# Designing a minibinder against an Hpt domain protein

The target was an Hpt domain-containing protein from Rhodospirillales, possibly a single domain of it. Its largely helical site offered a hydrophobic strip bordered by polar and charged residues.

Target sequence: MHEERDRKMEAVLARAQAAVADLAKSYGPSTLADLDRCASLLKAARADLATRAASIKELYGIAHNVKGQGGAFGYPLVTRIAHSLCTLVRQERDLSDADLGVVQAHLDALRLIITKDIKGEGGEVGPKLAARLENMVKAPG

Starting minibinder, 73 residues: SRRRRSRRYRRILRERRAAFRRVVSAVRSGRPEHHRALRAALEYLAEDGPALEEMGASPEDIEVIRRAVRRLR

Predicted structure:
Amino acid sequence: MHEERDRKMEAVLARAQAAVADLAKSYGPSTLADLDRCASLLKAARADLATRAASIKELYGIAHNVKGQGGAFGYPLVTRIAHSLCTLVRQERDLSDADLGVVQAHLDALRLIITKDIKGEGGEVGPKLAARLENMVKAPG
Amino acid sequence: SRRRRSRRYRRILRERRAAFRRVVSAVRSGRPEHHRALRAALEYLAEDGPALEEMGASPEDIEVIRRAVRRLR
């Protein structure tokens, strides 16, 4: 009885690990789709001040989800950069055209990380890239 | 020996806890496709308090799991 219960737990967790591995296969394409949506929202925010706040609010929600998933699938660099992006685009801040340039830089970096499949901290280059983006948020030009 | 059995047990427990951590992380985002993919594990963990204790689940982890199961209705 106890041995059967232990084997059931092992089987369930093993299947869960396989399911997470399968989700990880779609992480790149799913995240690129999210980034494409963010790019469309940024384009709208640049074109129309009347819709900027709404566009940025939706962009924040997507960035927040991207941040939450990075750790699950072995992309802590994505989590770090997405966190920096979230810090910039929090809905209570009015964003200037210069701020939208900083948003673009974050989206470009995230796309590069995903397309180049940069796992982990990203070697020596990854922390430098993240730090540069974080500094742009502190002193948007 | 006892030392060898203890090492094996700790390794197994670490692996199970790592798997649990990945499950919680994957469903925390709220994506329905993640909840559906992990349905069997979520339903098992939501019903088995001893399993959650063995995995070292926090109250927040438990709520994430139970919320995910409710959404699978």
């Amino acid at each position: 009885m106890h041995e059967e219960r232990d084997r059931k737990m092992e089987a369930v967790l093993a299947r869960a690990q396989a399911a997470v591995a399968d989700l990880a296969k779609s992480y790149g394409p799913s995240t690129l789709a999210d980034l494409d949506r963010c790019a469309s929202l940024l384009k709208a925010a640049r074109a129309d001040l009347a819709t900027r706040a709404a566009s940025i609010k939706e962009l924040y929600g997507i960035a927040h989800n991207v941040k939450g998933q990075g750790g699950a699938f072995g992309y802590p660099l994505v989590t770090r950069i997405a966190h920096s992006l979230c810090t910039l685009v929090r809905q209570e801040r009015d964003l200037s055209d210069a701020d939208l340039g900083v948003v673009q830089a974050h989206l470009d970096a995230l796309r590069l990380i995903i397309t180049k499949d940069i796992k982990g901290e990203g070697g020596e280059v990854g922390p430098k890239l993240a730090a540069r983006l974080e500094n742009m948020v502190k002193a948007p030009g | 020996s006892r030392r060898r059995r203890s090492r094996r047990y700790r390794r197994i427990l670490r692996e199970r806890r790592a798997a649990f951590r990945r499950v919680v992380s994957a469903v925390r985002s709220g994506r329905p496709e993640h909840h559906r993919a992990l349905r069997a594990a979520l339903e098992y963990l939501a019903e088995d308090g001893p399993a959650l204790e063995e995995m070292g689940a926090s109250p927040e982890d438990i709520e994430v799991i139970r919320r995910a199961v409710r959404r699978l209705r």

All structures, and the binding outcomes drawn from them, were computed rather than measured. Residues below belong to the binder unless marked as the target's. The starting design served as the first lead.

## Around target A16 and V20

The first design made L38Q in helix 2, where leucine lay against target A16 and V20. Predicted affinity fell sharply, and no reliable binding pose emerged. A polar amide probably suited this hydrophobic surface poorly.

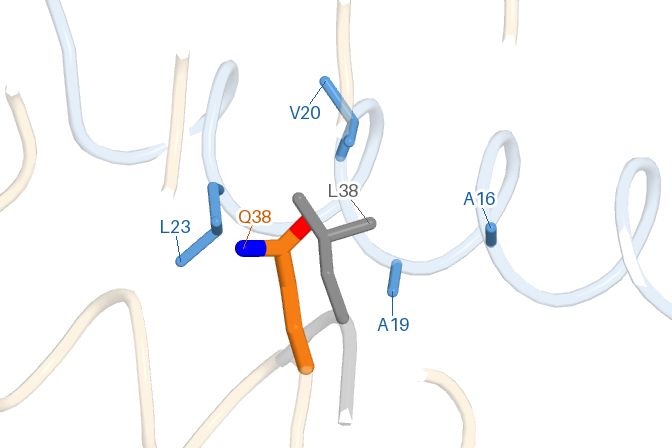
L38Q near target A16 and V20, with the old side chain gray, the new one orange and target residues blue. Dashes in these pictures mark polar contacts in a single prediction; the text goes by what most predictions agree on, which may be fewer bonds.

L38I/A41V/P50Q changed the same leucine, plus A41, which grazed target V12 and A16, and P50, which grazed target R5. This was a far poorer predicted binder, with no dependable pose. Isoleucine and valine branch near the backbone and may have fitted badly, although no mutation was isolated.

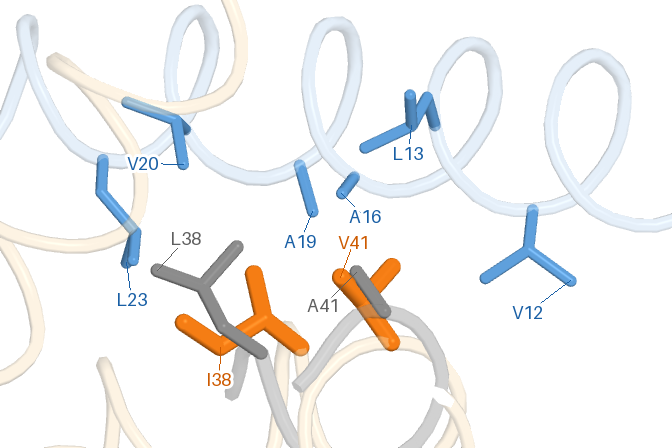
L38I and A41V near target V12, A16 and V20.

A19I enlarged a helix 1 alanine that touched target Q17. Predicted affinity rose, and this design became the current lead. Isoleucine kept that contact and also reached target L13, probably burying more hydrophobic surface.

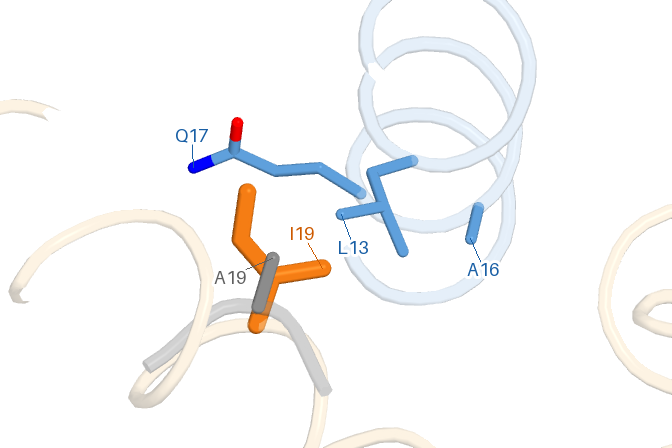
A19I beside target L13, A16 and Q17.

A37L enlarged a helix 2 alanine that touched target L23. The result was a large predicted loss. Leucine still met target L23, so the contacts did not explain the drop.

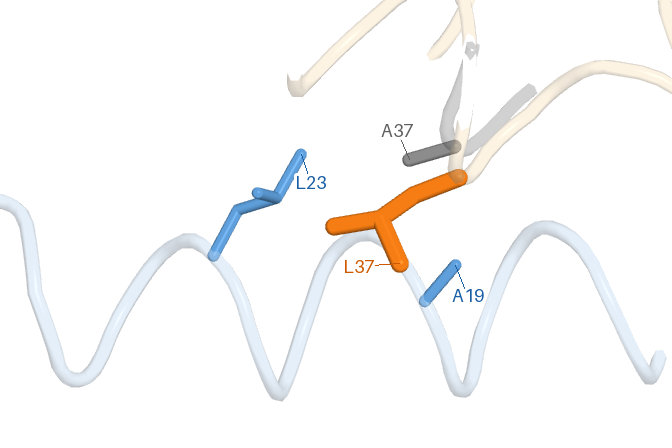
A37L beside target A19 and L23.

## Along the strip, from target R5 to F73

R16A/R22Q/Y44Q replaced three large side chains: R16 rested on target M9 and L13, R22 on target A72, and Y44 on target K8, M9 and V12. The combination was computed to be highly unfavorable. The binder could not be placed reliably, perhaps because it lost several supports at once.

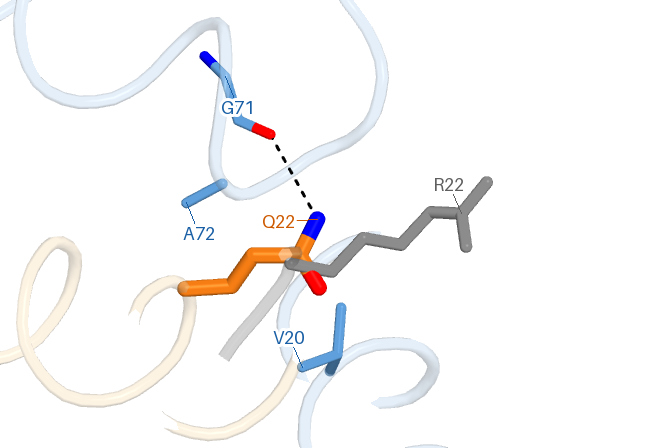
R22Q near target V20, G71 and A72.

In R31N/L38V/D48S, the original R31 had a salt bridge to target D34 and a hydrogen bond to target Q69, while L38 met target A16 and D48 brushed target R5. Predicted affinity dropped steeply, leaving the pose uncertain. Removing the arginine's charge or shortening the leucine could each have contributed.

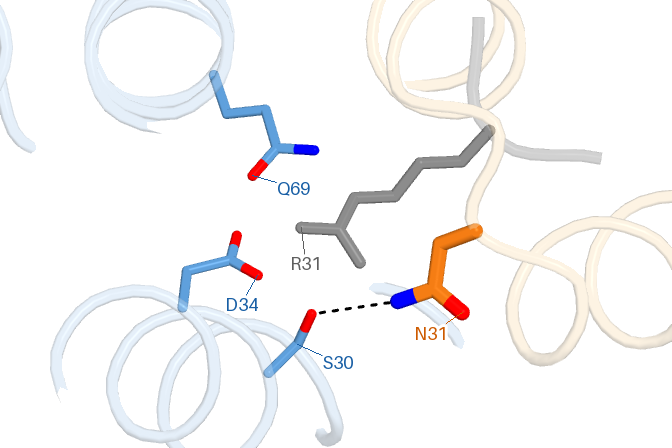
R31N near target S30, D34 and Q69.

H34R/A37D altered two residues touching target L23, with H34 also contacting target F73. The pair was expected to reduce affinity greatly and gave no trustworthy pose. Burying charges against hydrophobic side chains is costly, which may explain the result.

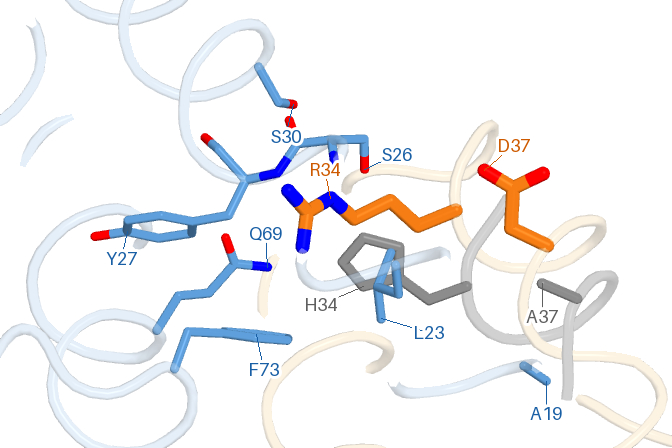
H34R and A37D near target L23, Q69 and F73.

R3Q/R22H/H34N changed R3, which had no consistent partner, R22 on target A72, and H34 on target L23 and F73. A much poorer predicted binder resulted, without a settled pose. The shorter residues at 22 and 34 were likelier causes than R3Q.

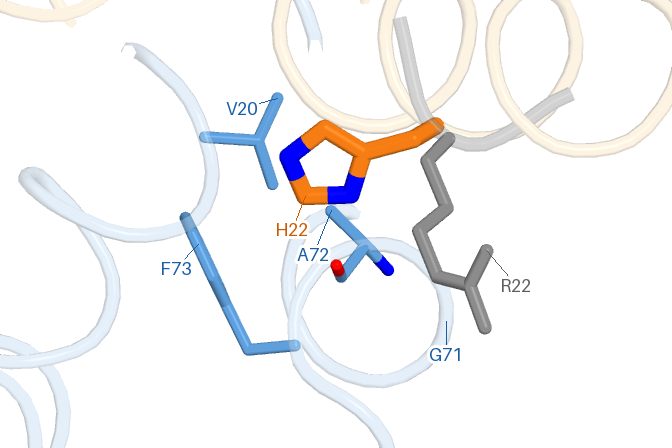
R22H, overlaid on the earlier design's pose, near target V20, A72 and F73.

## Beside target G68 and D34

S25R replaced a serine that lay against target A72 and hydrogen-bonded to the backbone of target G68. Predicted affinity plunged, and no clear pose remained. Such a close approach to the backbone probably left little room for arginine.

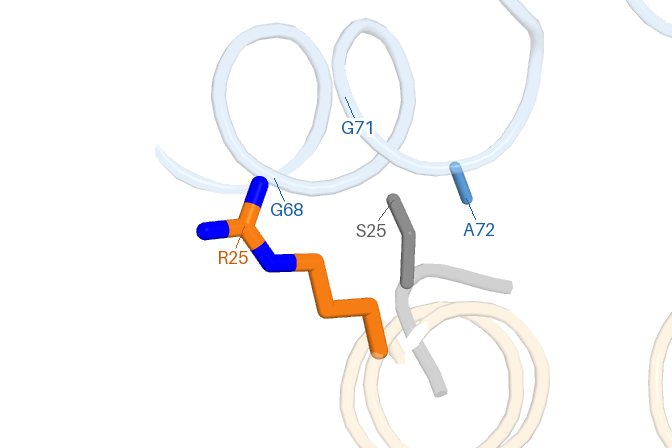
S25R beside target G68, G71 and A72.

S25E/A37Q/A41S changed that serine along with A37, on target L23, and A41, lightly touching target V12 and A16. It brought a large predicted loss and an unresolved pose. Glutamate may have been too long at 25, like arginine, but both alanines had also become polar.

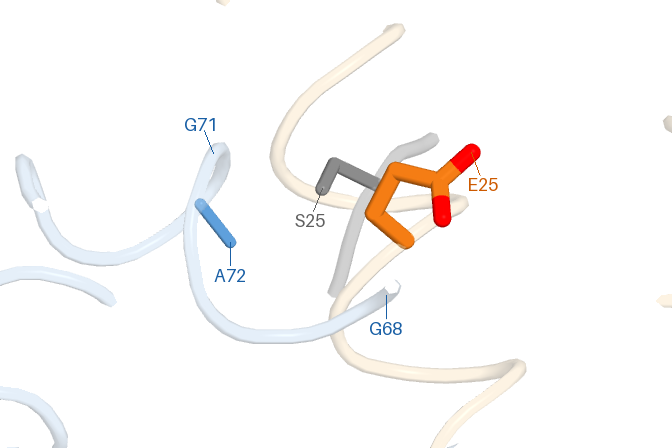
S25E beside target G68, G71 and A72.

A26I/S29D/H34Q replaced A26, which skimmed target A72, S29, which met target Q69, and H34, against target L23 and F73. The combination was expected to enhance affinity and joined A19I in the current lead. I26 reached target V20, L23 and F73, D29 touched target G68, and Q34 retained target L23 while hydrogen-bonding to target Q69. Fuller hydrophobic packing and the new bond plausibly helped, though their shares could not be separated.

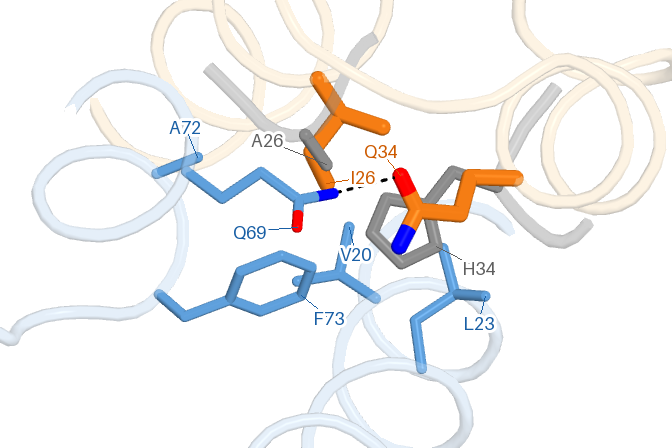
H34Q and A26I among target V20, L23, Q69 and F73.

R31T/A37G/E54R changed R31, now bonded to target S30 and D34, A37 on target L23, and E54, in marginal contact with target R5 and M9. It was computed to be strongly unfavorable, with no credible pose. Threonine could not form the salt bridge, and glycine may have loosened helix 2.

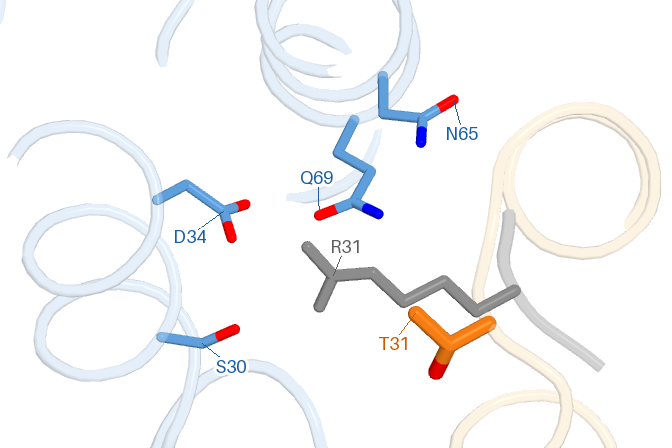
R31T near target S30, D34 and N65.

## Facing target D6, E10 and L13

In the current lead, R16 touched target L13 and formed salt bridges with target D6 and E10. R16M/A37F replaced it and the alanine on target L23. Predicted affinity fell. Both new residues kept their hydrophobic partners, but the salt bridges at 16 vanished, a possible cause even though binder R5 gained bonds to target H2 and D6. The loss was milder than with A37L, so bulk at 37 was not a complete explanation.

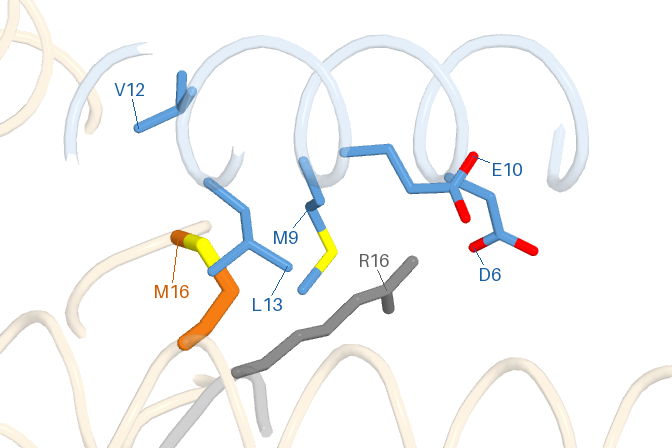
R16M near target D6, E10 and L13.

R16H/V23L/I26V changed the same arginine, V23, which brushed target A16 and V20, and I26, against target V20, L23 and F73. This was a poorer predicted binder. H16 touched target E10 and L13 without salt bridges, and V26 kept only target F73. These losses apparently outweighed added packing, including binder L23 against target A16.

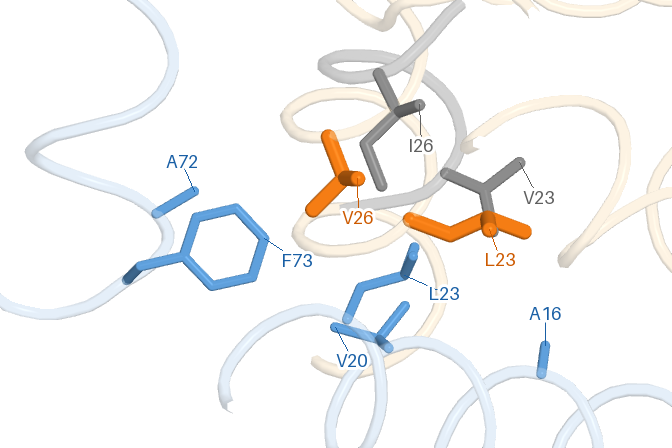
I26V and V23L near target A16, V20, L23 and F73.

R16N changed that salt-bridging arginine alone. A large predicted loss followed. Asparagine still touched target L13 but paired with neither acid, and packing shifted elsewhere, with I26 leaving target L23. This suggested that arginine's reach and charge mattered.

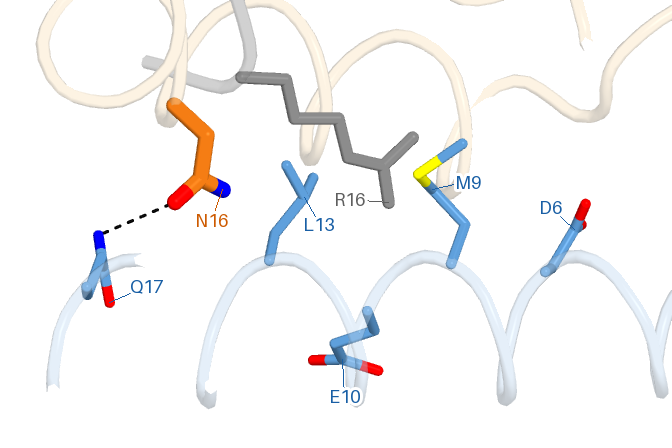
R16N near target D6, E10 and L13.

## The two ends of the site

Y44E/L45F replaced the tyrosine lying across target K8, M9 and V12 and a leucine with no lasting target contact. The pair gave a predicted gain and was carried into the current lead. E44 formed a salt bridge with target K8 and still met target V12, while F45 covered target M9, V12 and L13. The two seemed to divide the polar and hydrophobic work, although neither was tested alone.

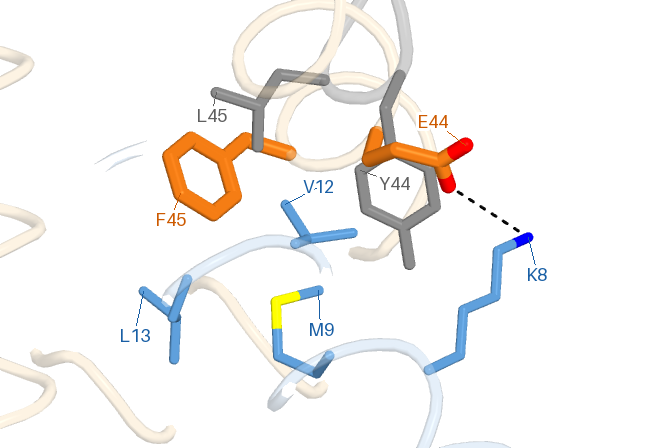
Y44E and L45F against target K8, M9, V12 and L13.

R22Y/R31H replaced two arginines. R22 now lay along target V20 and F73 and hydrogen-bonded to the backbone of target A72, while R31 bonded to target D34 and N65. Predicted affinity fell steeply. Y22 touched only target A72, and H31 made a hydrogen bond to target D34 in place of the salt bridge. The rings probably lacked arginine's flexible reach and charge where these were needed.

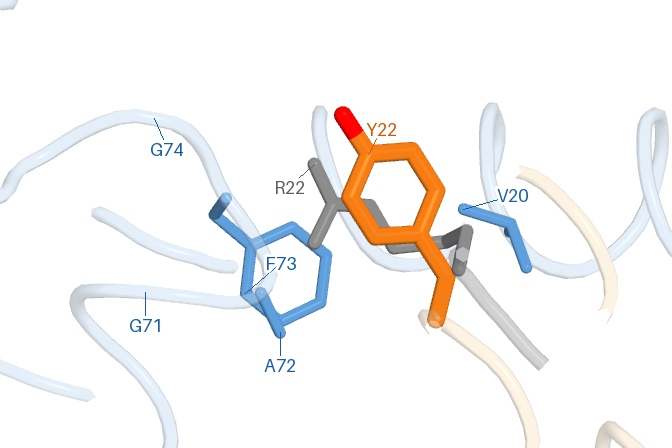
R22Y near target V20, A72 and F73.

## The whole interface

The best design carried A19I/A26I/S29D/H34Q/Y44E/L45F. It was a far better predicted binder than the start, and its interface was modelled with moderate confidence.

Final sequence: SRRRRSRRYRRILRERRAIFRRVVSIVRDGRPEQHRALRAALEEFAEDGPALEEMGASPEDIEVIRRAVRRLR

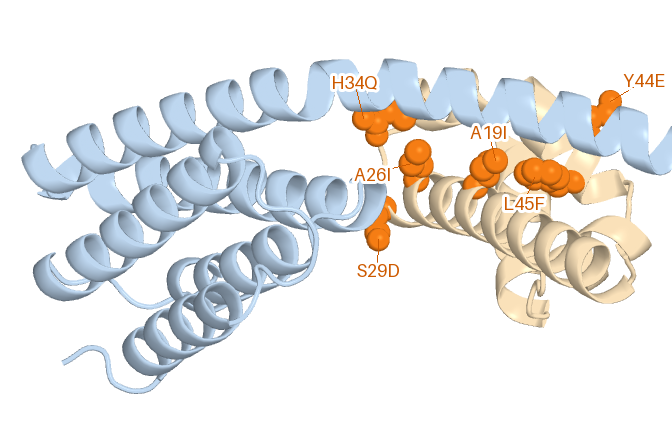
The final complex, with the target pale blue, the binder pale orange and the mutated side chains as orange spheres.

The predictions favored hydrophobic side chains along the target's strip: I19 on target L13, I26 on target V20 and F73, and F45 on target M9, V12 and L13. Only the gain from I19 was isolated. Around these, they favored matched polar partners, with R31 at target D34, Q34 at target Q69 and E44 at target K8. Arginine was also preferred at 22, near the backbone of target A72, and at 16, although the latter's salt bridges were absent from the final model.

The predictions also favored keeping serine at 25, alanine at 37 and leucine at 38. The changes to avoid were long side chains beside target G68, polar replacements for L38 or A37 facing the hydrophobic strip, and loss of the arginines at 16, 22 and 31.